# Fitting a minibinder to a plant GST domain

How should a small helical protein cover a surface that mixes oily patches with histidines, charges and exposed backbone? Burying nonpolar side chains is usually favorable, but any polar group covered along the way gives up its water and may need a new partner. That was the problem posed by this site on a GST C-terminal domain-containing protein from Arabidopsis.

Target sequence: MNVGFVSMARADEKGREVLAEKARELIMYLEKELVGKDYFGGKTVGFLDFVAGSLIPFCLERGWEGIGLEVITEEKFPEFKKWVRNLEKVEIVKDCVPPREKHVEHMNYMTERVRSS

Starting 94-residue minibinder: DIFSDLKEINSENFLEDLLKLIAKIKKLYDDGSDPKKLEKEVEYAFKSFLAYYYNAIKEVNKDPDEESKEWLEYLKEKLEKEMKVVKELIEERS

Predicted structure:
Amino acid sequence: MNVGFVSMARADEKGREVLAEKARELIMYLEKELVGKDYFGGKTVGFLDFVAGSLIPFCLERGWEGIGLEVITEEKFPEFKKWVRNLEKVEIVKDCVPPREKHVEHMNYMTERVRSS
Amino acid sequence: DIFSDLKEINSENFLEDLLKLIAKIKKLYDDGSDPKKLEKEVEYAFKSFLAYYYNAIKEVNKDPDEESKEWLEYLKEKLEKEMKVVKELIEERS
């Protein structure tokens, strides 16, 4: 199974939705772990929040946004979305995370390149 | 350089492998595993993401353009900074 950026960008709408659903199955593990918590570390940001945040909402999800694919929604993943909003307020996280708008613009550029090649 | 040899990392099943790796990292952390072992697993997770991005660039361009090279280097620098923070957080636990 390949849910990578290039595979998603090249897929037609039906194929993208199949890949998005597979990704949602994996994200649901994180959603369930966050129930009743502000962070994976509990009340304050911890080690796992920094690692998972750096890789998933602040990297992978921005790739999906660049494709125009909405994988993680408030409706399906309310605890995950709350968690991301909490992370965006943490100074250490803000210092390390790429600017959202420029990152998504770059991923959109990559998507257009994939689709025209 | 902790992010060398990106070409050698298989990124075909990246998201699934990444989430399994994050779960492994969580278990190692909760179990009180040796700090150096935990650091290596996080380094591998970050390196796997860079390999995923590198392979996406390579599939898009036979010769990667300047913007893609700059973003790869920028992301590499950001993850190196994040790895430093992660190492400090792991040491504080110990």
């Amino acid at each position: 199974m390949n849910v990578g950026f290039v595979s998603m960008a090249r897929a037609d709408e039906k194929g993208r939705e199949v890949l998005a659903e597979k990704a949602r199955e994996l994200i649901m593990y994180l959603e369930k772990e966050l129930v009743g918590k502000d962070y994976f570390g509990g009340k304050t940001v911890g080690f796992l929040d920094f690692v998972a945040g750096s890789l998933i909402p602040f990297c992978l999800e921005r790739g999906w946004e660049g494709i125009g694919l909405e994988v993680i929604t408030e409706e399906k993943f309310p605890e995950f979305k709350k968690w991301v909003r909490n992370l965006e307020k943490v100074e250490i996280v803000k210092d390390c995370v790429p600017p959202r708008e420029k990152h998504v613009e770059h991923m959109n550029y990559m998507t257009e390149r994939v689709r025209s090649s | 350089d902790i992010f060398s040899d990106l070409k050698e990392i298989n990124s075909e099943n990246f998201l699934e492998d990444l989430l399994k790796l994050i779960a492994k990292i969580k278990k190692l952390y909760d179990d009180g595993s040796d700090p150096k072992k935990l650091e290596k697993e996080v380094e591998y997770a970050f390196k796997s993401f860079l390999a995923y991005y590198y392979n996406a660039i390579k599939e898009v361009n036979k010769d990667p353009d300047e913007e893609s090279k700059e973003w790869l280097e920028y992301l590499k620098e950001k993850l190196e900074k994040e790895m430093k923070v992660v190492k400090e957080l792991i040491e504080e636990r110990s």

Nothing was measured: all structures and effects on binding were computed predictions. Each trial applied edits to the template, meaning the best binder so far.

## Trial 1: Y74D

Y74D was predicted to weaken binding sharply. The tyrosine, in binder helix 4, had rested against target P98 and P99, and the variant could not be placed reliably. Aromatic rings pair well with prolines, so a short, charged aspartate was probably a poor substitute.

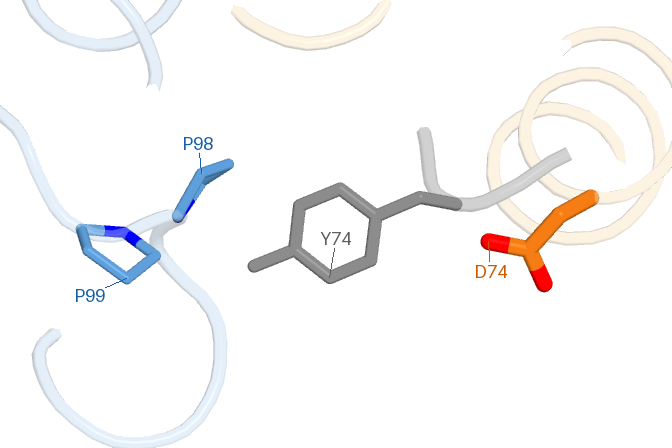
Y74D overlaid on the earlier pose, with the old side chain gray, the new one orange and target P98 and P99 blue. In every panel, a dashed line is a polar contact in that particular model; only those that persist from model to model count as bonds in the text.

## Trial 2: E67K

E67K left predicted binding about the same, and the template stayed. The helix 4 glutamate had hydrogen-bonded to target H106 and leaned on Y109. Lysine kept only the Y109 contact, suggesting that neither the bond nor the negative charge was essential.

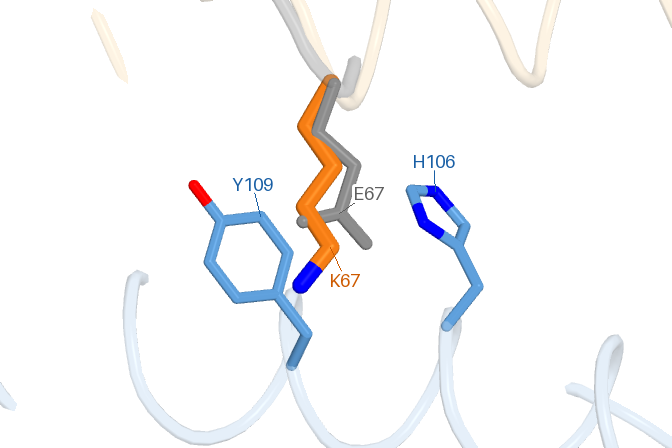
E67K beside target H106 and Y109.

## Trial 3: N13Q+E59F+K81E

With N13Q+E59F+K81E, the design was predicted to bind far more weakly. Binder N13 and K81 had hydrogen-bonded to the backbone of target M1 and D95, respectively, while binder E59 formed a salt bridge with target R10. Phenylalanine cannot make that bridge, but no dependable pose emerged, and no single edit could be blamed.

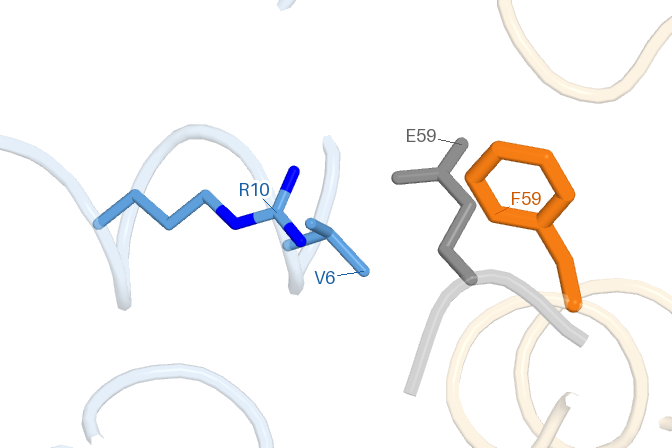
E59F overlaid on the earlier pose near target V6 and R10.

## Trial 4: Y53I+S68V

Y53I+S68V was predicted to weaken binding. In binder helix 3, Y53 had hydrogen-bonded to target H106 and nestled against M107 and M110, whereas isoleucine met only target M1. Valine at binder position 68 gained firmer contact with target Y109, apparently too little to compensate.

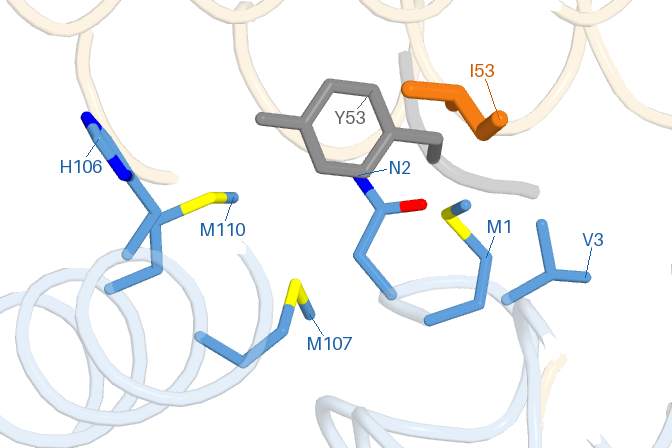
Y53I with target M1, H106, M107 and M110.

## Trial 5: Y53W+V60N+E67I

Much weaker binding was predicted for Y53W+V60N+E67I, which had no trustworthy placement. Binder V60 had touched target R113 and V114, where polar asparagine may have been a poor match. Tryptophan may also have been too bulky for the tyrosine's space beside target H106.

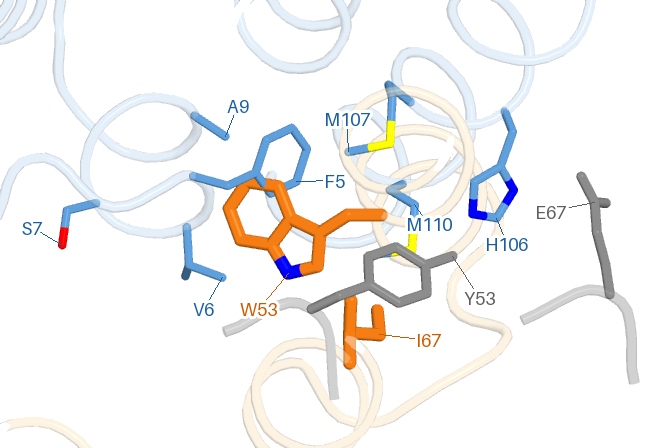
Y53W and E67I overlaid on the earlier pose near target F5, H106, M107 and M110.

## Trial 6: E16R+F46P+Y52W

E16R+F46P+Y52W was predicted to weaken binding greatly. Binder E16 had contacted target M1 and L26, binder F46 had covered target V51 and L55, and binder Y52 had hydrogen-bonded to the backbone of target F5. The new arrangement was uncertain. Proline inside helix 3 was a plausible culprit, since it interrupts helical hydrogen bonding.

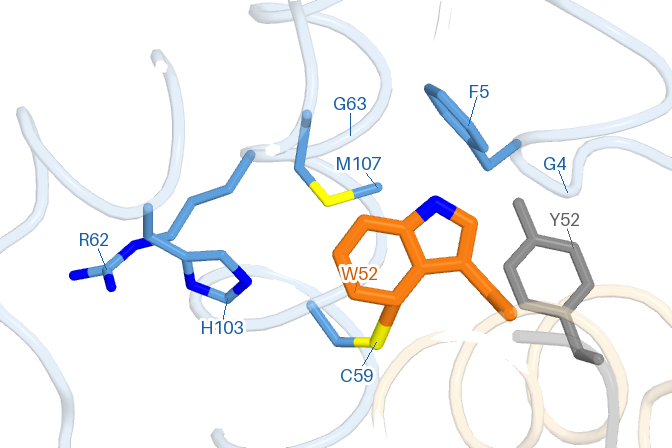
Y52W with target G4, F5, C59 and H103.

## Trial 7: Y53H+A56S+E67L

The Y53H+A56S+E67L variant was predicted to bind more weakly. Histidine kept none of the tyrosine's hold on target H106, M107 and M110. Serine, like the alanine before it, only grazed the target, while leucine gave up the bond to target H106 and merely brushed Y109. Losing grip along that target helix offered a likely explanation.

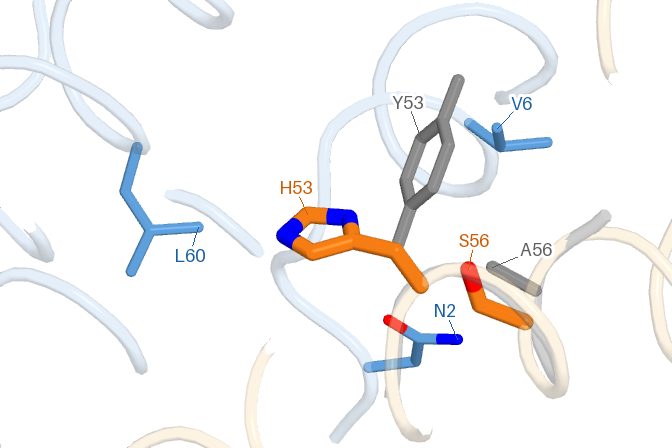
Y53H and A56S near target N2, V6 and L60, with the old binder overlaid on the new pose.

## Trial 8: E16T+V42F+E67Y

Predicted binding weakened with E16T+V42F+E67Y. Threonine lost most of the glutamate's contact with target M1 and L26, and phenylalanine retained the valine's contact with target V51 but not F47. Tyrosine lay against target H106 and Y109, yet the losses seemed to dominate.

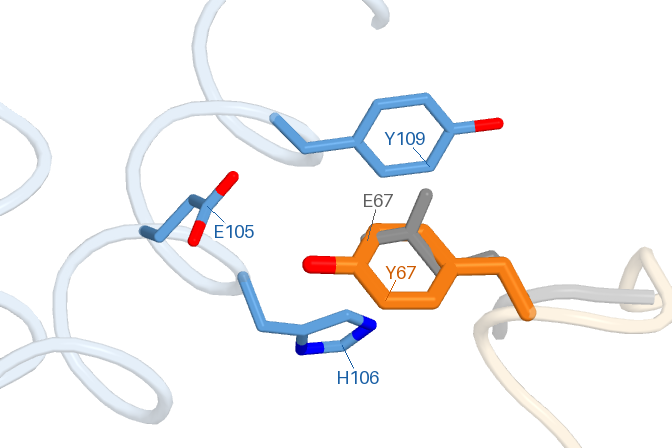
E67Y beside target E105, H106 and Y109.

## Trial 9: V60Q+N61Q+W71N

V60Q+N61Q+W71N was predicted to weaken binding severely. Binder V60 and N61 had both engaged target R113, and W71 in binder helix 4 had spread across target P98, K102, H103 and H106. No convincing complex emerged, perhaps because polar amides could not replace the nonpolar surface of valine and tryptophan.

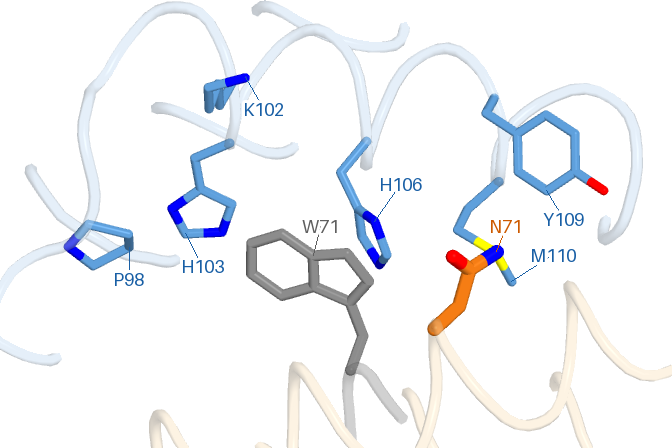
W71N with target P98, K102, H103 and H106.

## Trial 10: L15D+A56N+V86Q

The design carrying L15D+A56N+V86Q was predicted to bind much more weakly, and its pose was unresolved. Binder L15 had sat among target V3, A23, L26 and W64, and binder V86 against target F47, while binder A56 had made little contact. Bringing a charge and an amide into those oily patches probably cost too much lost hydration.

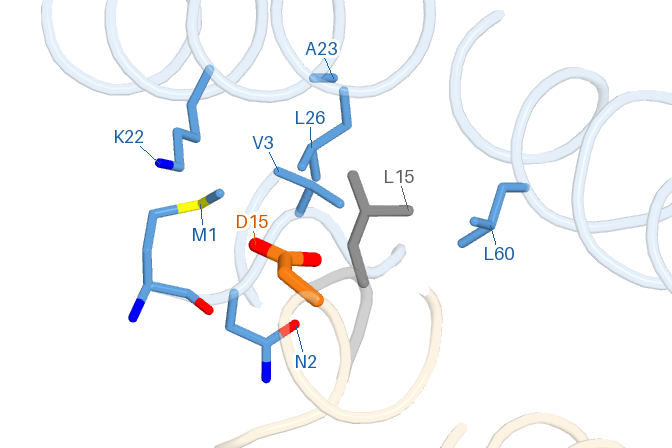
L15D among target V3, A23, L26 and L60.

## Trial 11: L15F+Y29R+D65E

L15F+Y29R+D65E was predicted to weaken binding. Phenylalanine reached target L60 but lost W64. Arginine abandoned the tyrosine's contact with target F47 for a salt bridge to E33, close to the target's like-charged K37. Glutamate kept the aspartate's bond to target Y109 and added a bridge to R113. The new ion pairs apparently did not repay the disturbed packing.

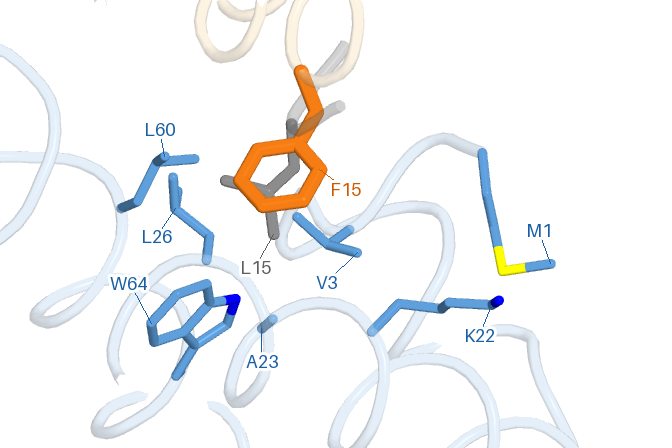
L15F among target V3, A23, L26, L60 and W64.

## Trial 12: V60I+K78S

V60I+K78S was predicted to strengthen binding, and both edits entered the template. At the end of helix 3, valine had touched target R113 and V114, whereas isoleucine reached F5, V6, M110 and V114. In helix 4, serine lay against target P98, replacing lysine's contacts with C96 and the D95 backbone. Better filling of a nonpolar patch by isoleucine was plausible, although neither edit was tested alone.

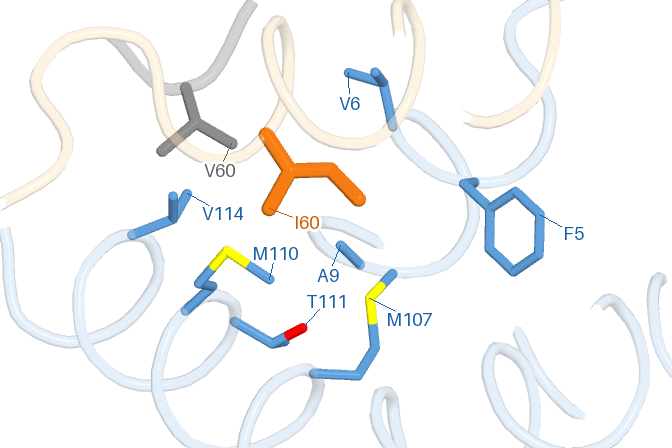
V60I with target F5, V6, M110 and V114.

## Trial 13: Y53K+N55L+N61L

Against the new template, Y53K+N55L+N61L was predicted to bind far more weakly. Binder Y53 had by now settled against target F5 and C59 and hydrogen-bonded to H103, but lysine only skimmed target M107. Leucine at binder position 61 lost the hydrogen bond to target R113, and position 55 had no lasting contact either way. Removing the ring probably contributed.

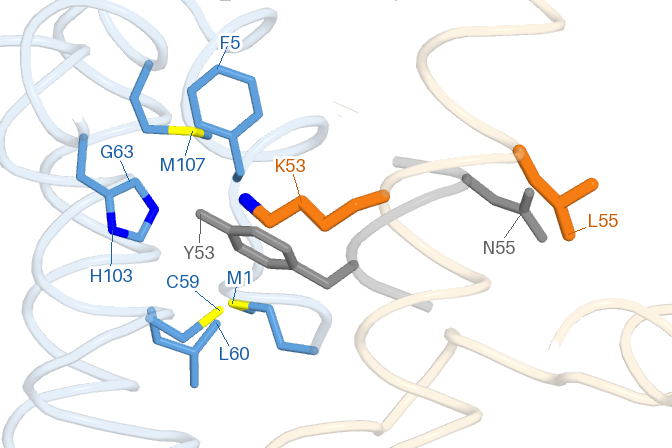
Y53K and N55L with target F5, C59, H103 and M107.

## Trial 14: E82I

With E82I, the design was predicted to bind more tightly and became the template. The helix 4 glutamate had hydrogen-bonded to target S54 and touched V97, while isoleucine fitted against F50, S54 and C96. In this largely nonpolar setting, removing a charge was probably worth more than the lost bond.

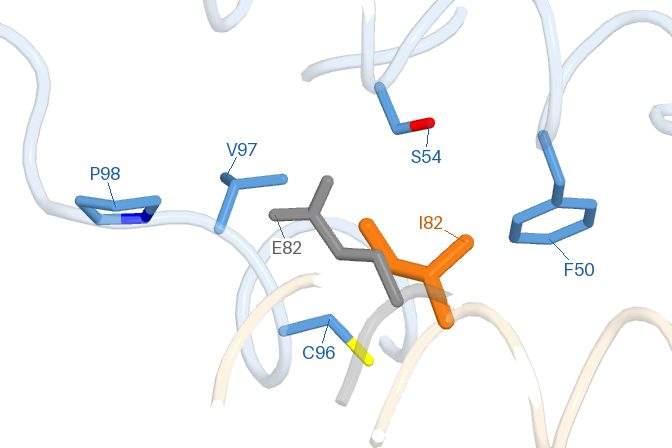
E82I among target F50, S54, C96 and V97.

## Trial 15: E12D+F49M+W71F

Tighter binding was predicted for E12D+F49M+W71F, and all three edits were carried forward. Binder loop residue 12 remained at the fringe, methionine kept the old ring's contacts with target L55, C59 and L60, and binder F71 held target H103 and H106 while releasing P98 and K102. Elsewhere, binder L18 gained target I56 and binder I25 gained target V51. The helices may have seated better, but the contacts did not clearly explain the gain.

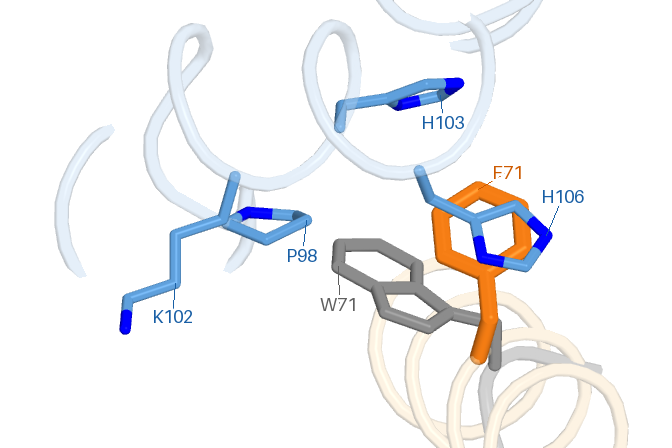
W71F with target P98, K102, H103 and H106.

## Trial 16: F14I

F14I made little difference to predicted binding and was not kept. Both side chains reached target L60 from helix 2, suggesting that this contact did not require a ring.

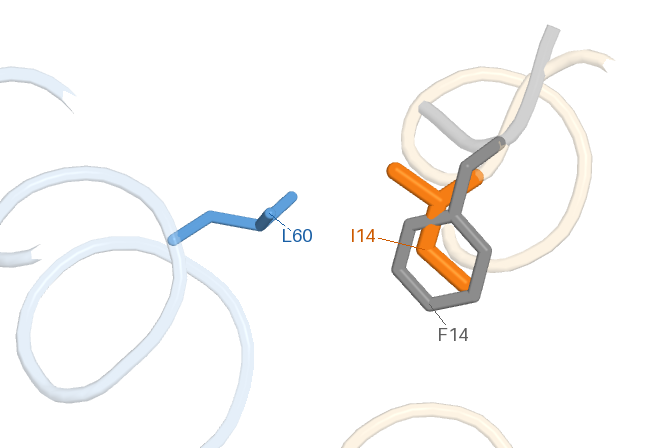
F14I beside target L60.

## Trial 17: Y29W+K37E+E67F

Predicted binding was essentially unchanged by Y29W+K37E+E67F, so the template stood. Tryptophan preserved the tyrosine's contact with target F47, and binder position 37 stayed off the interface. Phenylalanine touched target H106 as well as Y109, with no evident net benefit.

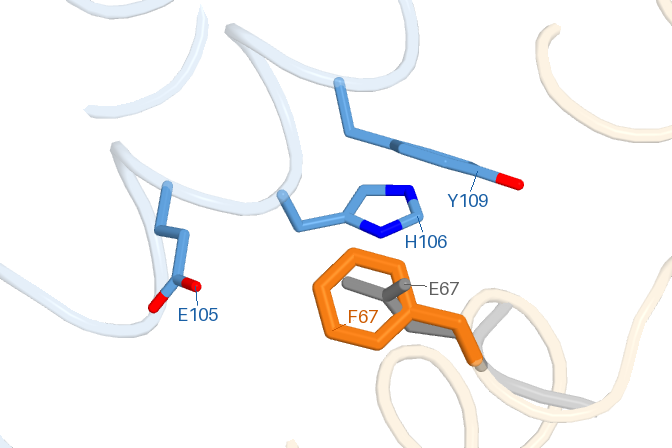
E67F with target E105, H106 and Y109.

## Trial 18: E67F

On its own, E67F also left predicted binding about level and was not adopted. The ring again added target H106 to the glutamate's contact with Y109, a reminder that extra contact need not improve a design.

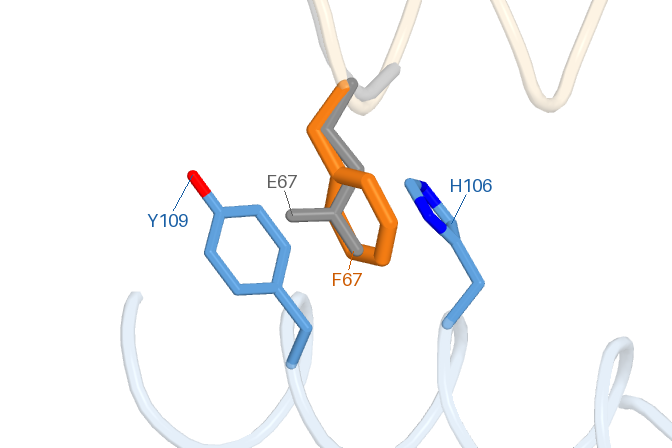
E67F beside target H106 and Y109.

## The resulting design: E12D+F49M+V60I+W71F+K78S+E82I

The best design was the template from trial 15. It was predicted to bind far more tightly than the start, with a confidently modelled interface.

Final sequence: DIFSDLKEINSDNFLEDLLKLIAKIKKLYDDGSDPKKLEKEVEYAFKSMLAYYYNAIKEINKDPDEESKEFLEYLKESLEKIMKVVKELIEERS

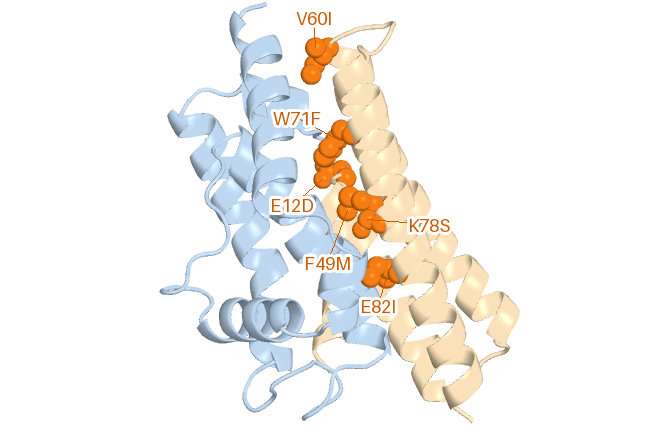
The final complex, with the target pale blue, the binder pale orange and side chains that differ from the start as orange spheres.

## What this target wants from a binder

The predictions favored a broad nonpolar face. Binder L15, L18, L19 and I22 covered the target from A23 and L26 across to L55 and I56, while binder Y29, V42, V86 and L89 surrounded target F47. Isoleucine was preferred to glutamate at binder position 82, the only gain traced to a single edit. Binder I60, S78, M49 and F71 arrived in favorable combinations, so their individual value remained open.

Rings appeared useful at particular places. Binder Y74 suited the target's prolines far better than aspartate did, and Y53 supplied both packing and a hydrogen bond. Every variant replacing Y53 fared worse, though each carried other edits. By contrast, binder position 67 accepted glutamate, lysine or phenylalanine, and position 14 accepted isoleucine.

The predictions argued against proline within helix 3, against charged or polar replacements at binder positions 15, 60, 71 and 86, and against trading packing for salt bridges, although all of those warnings came from combined edits.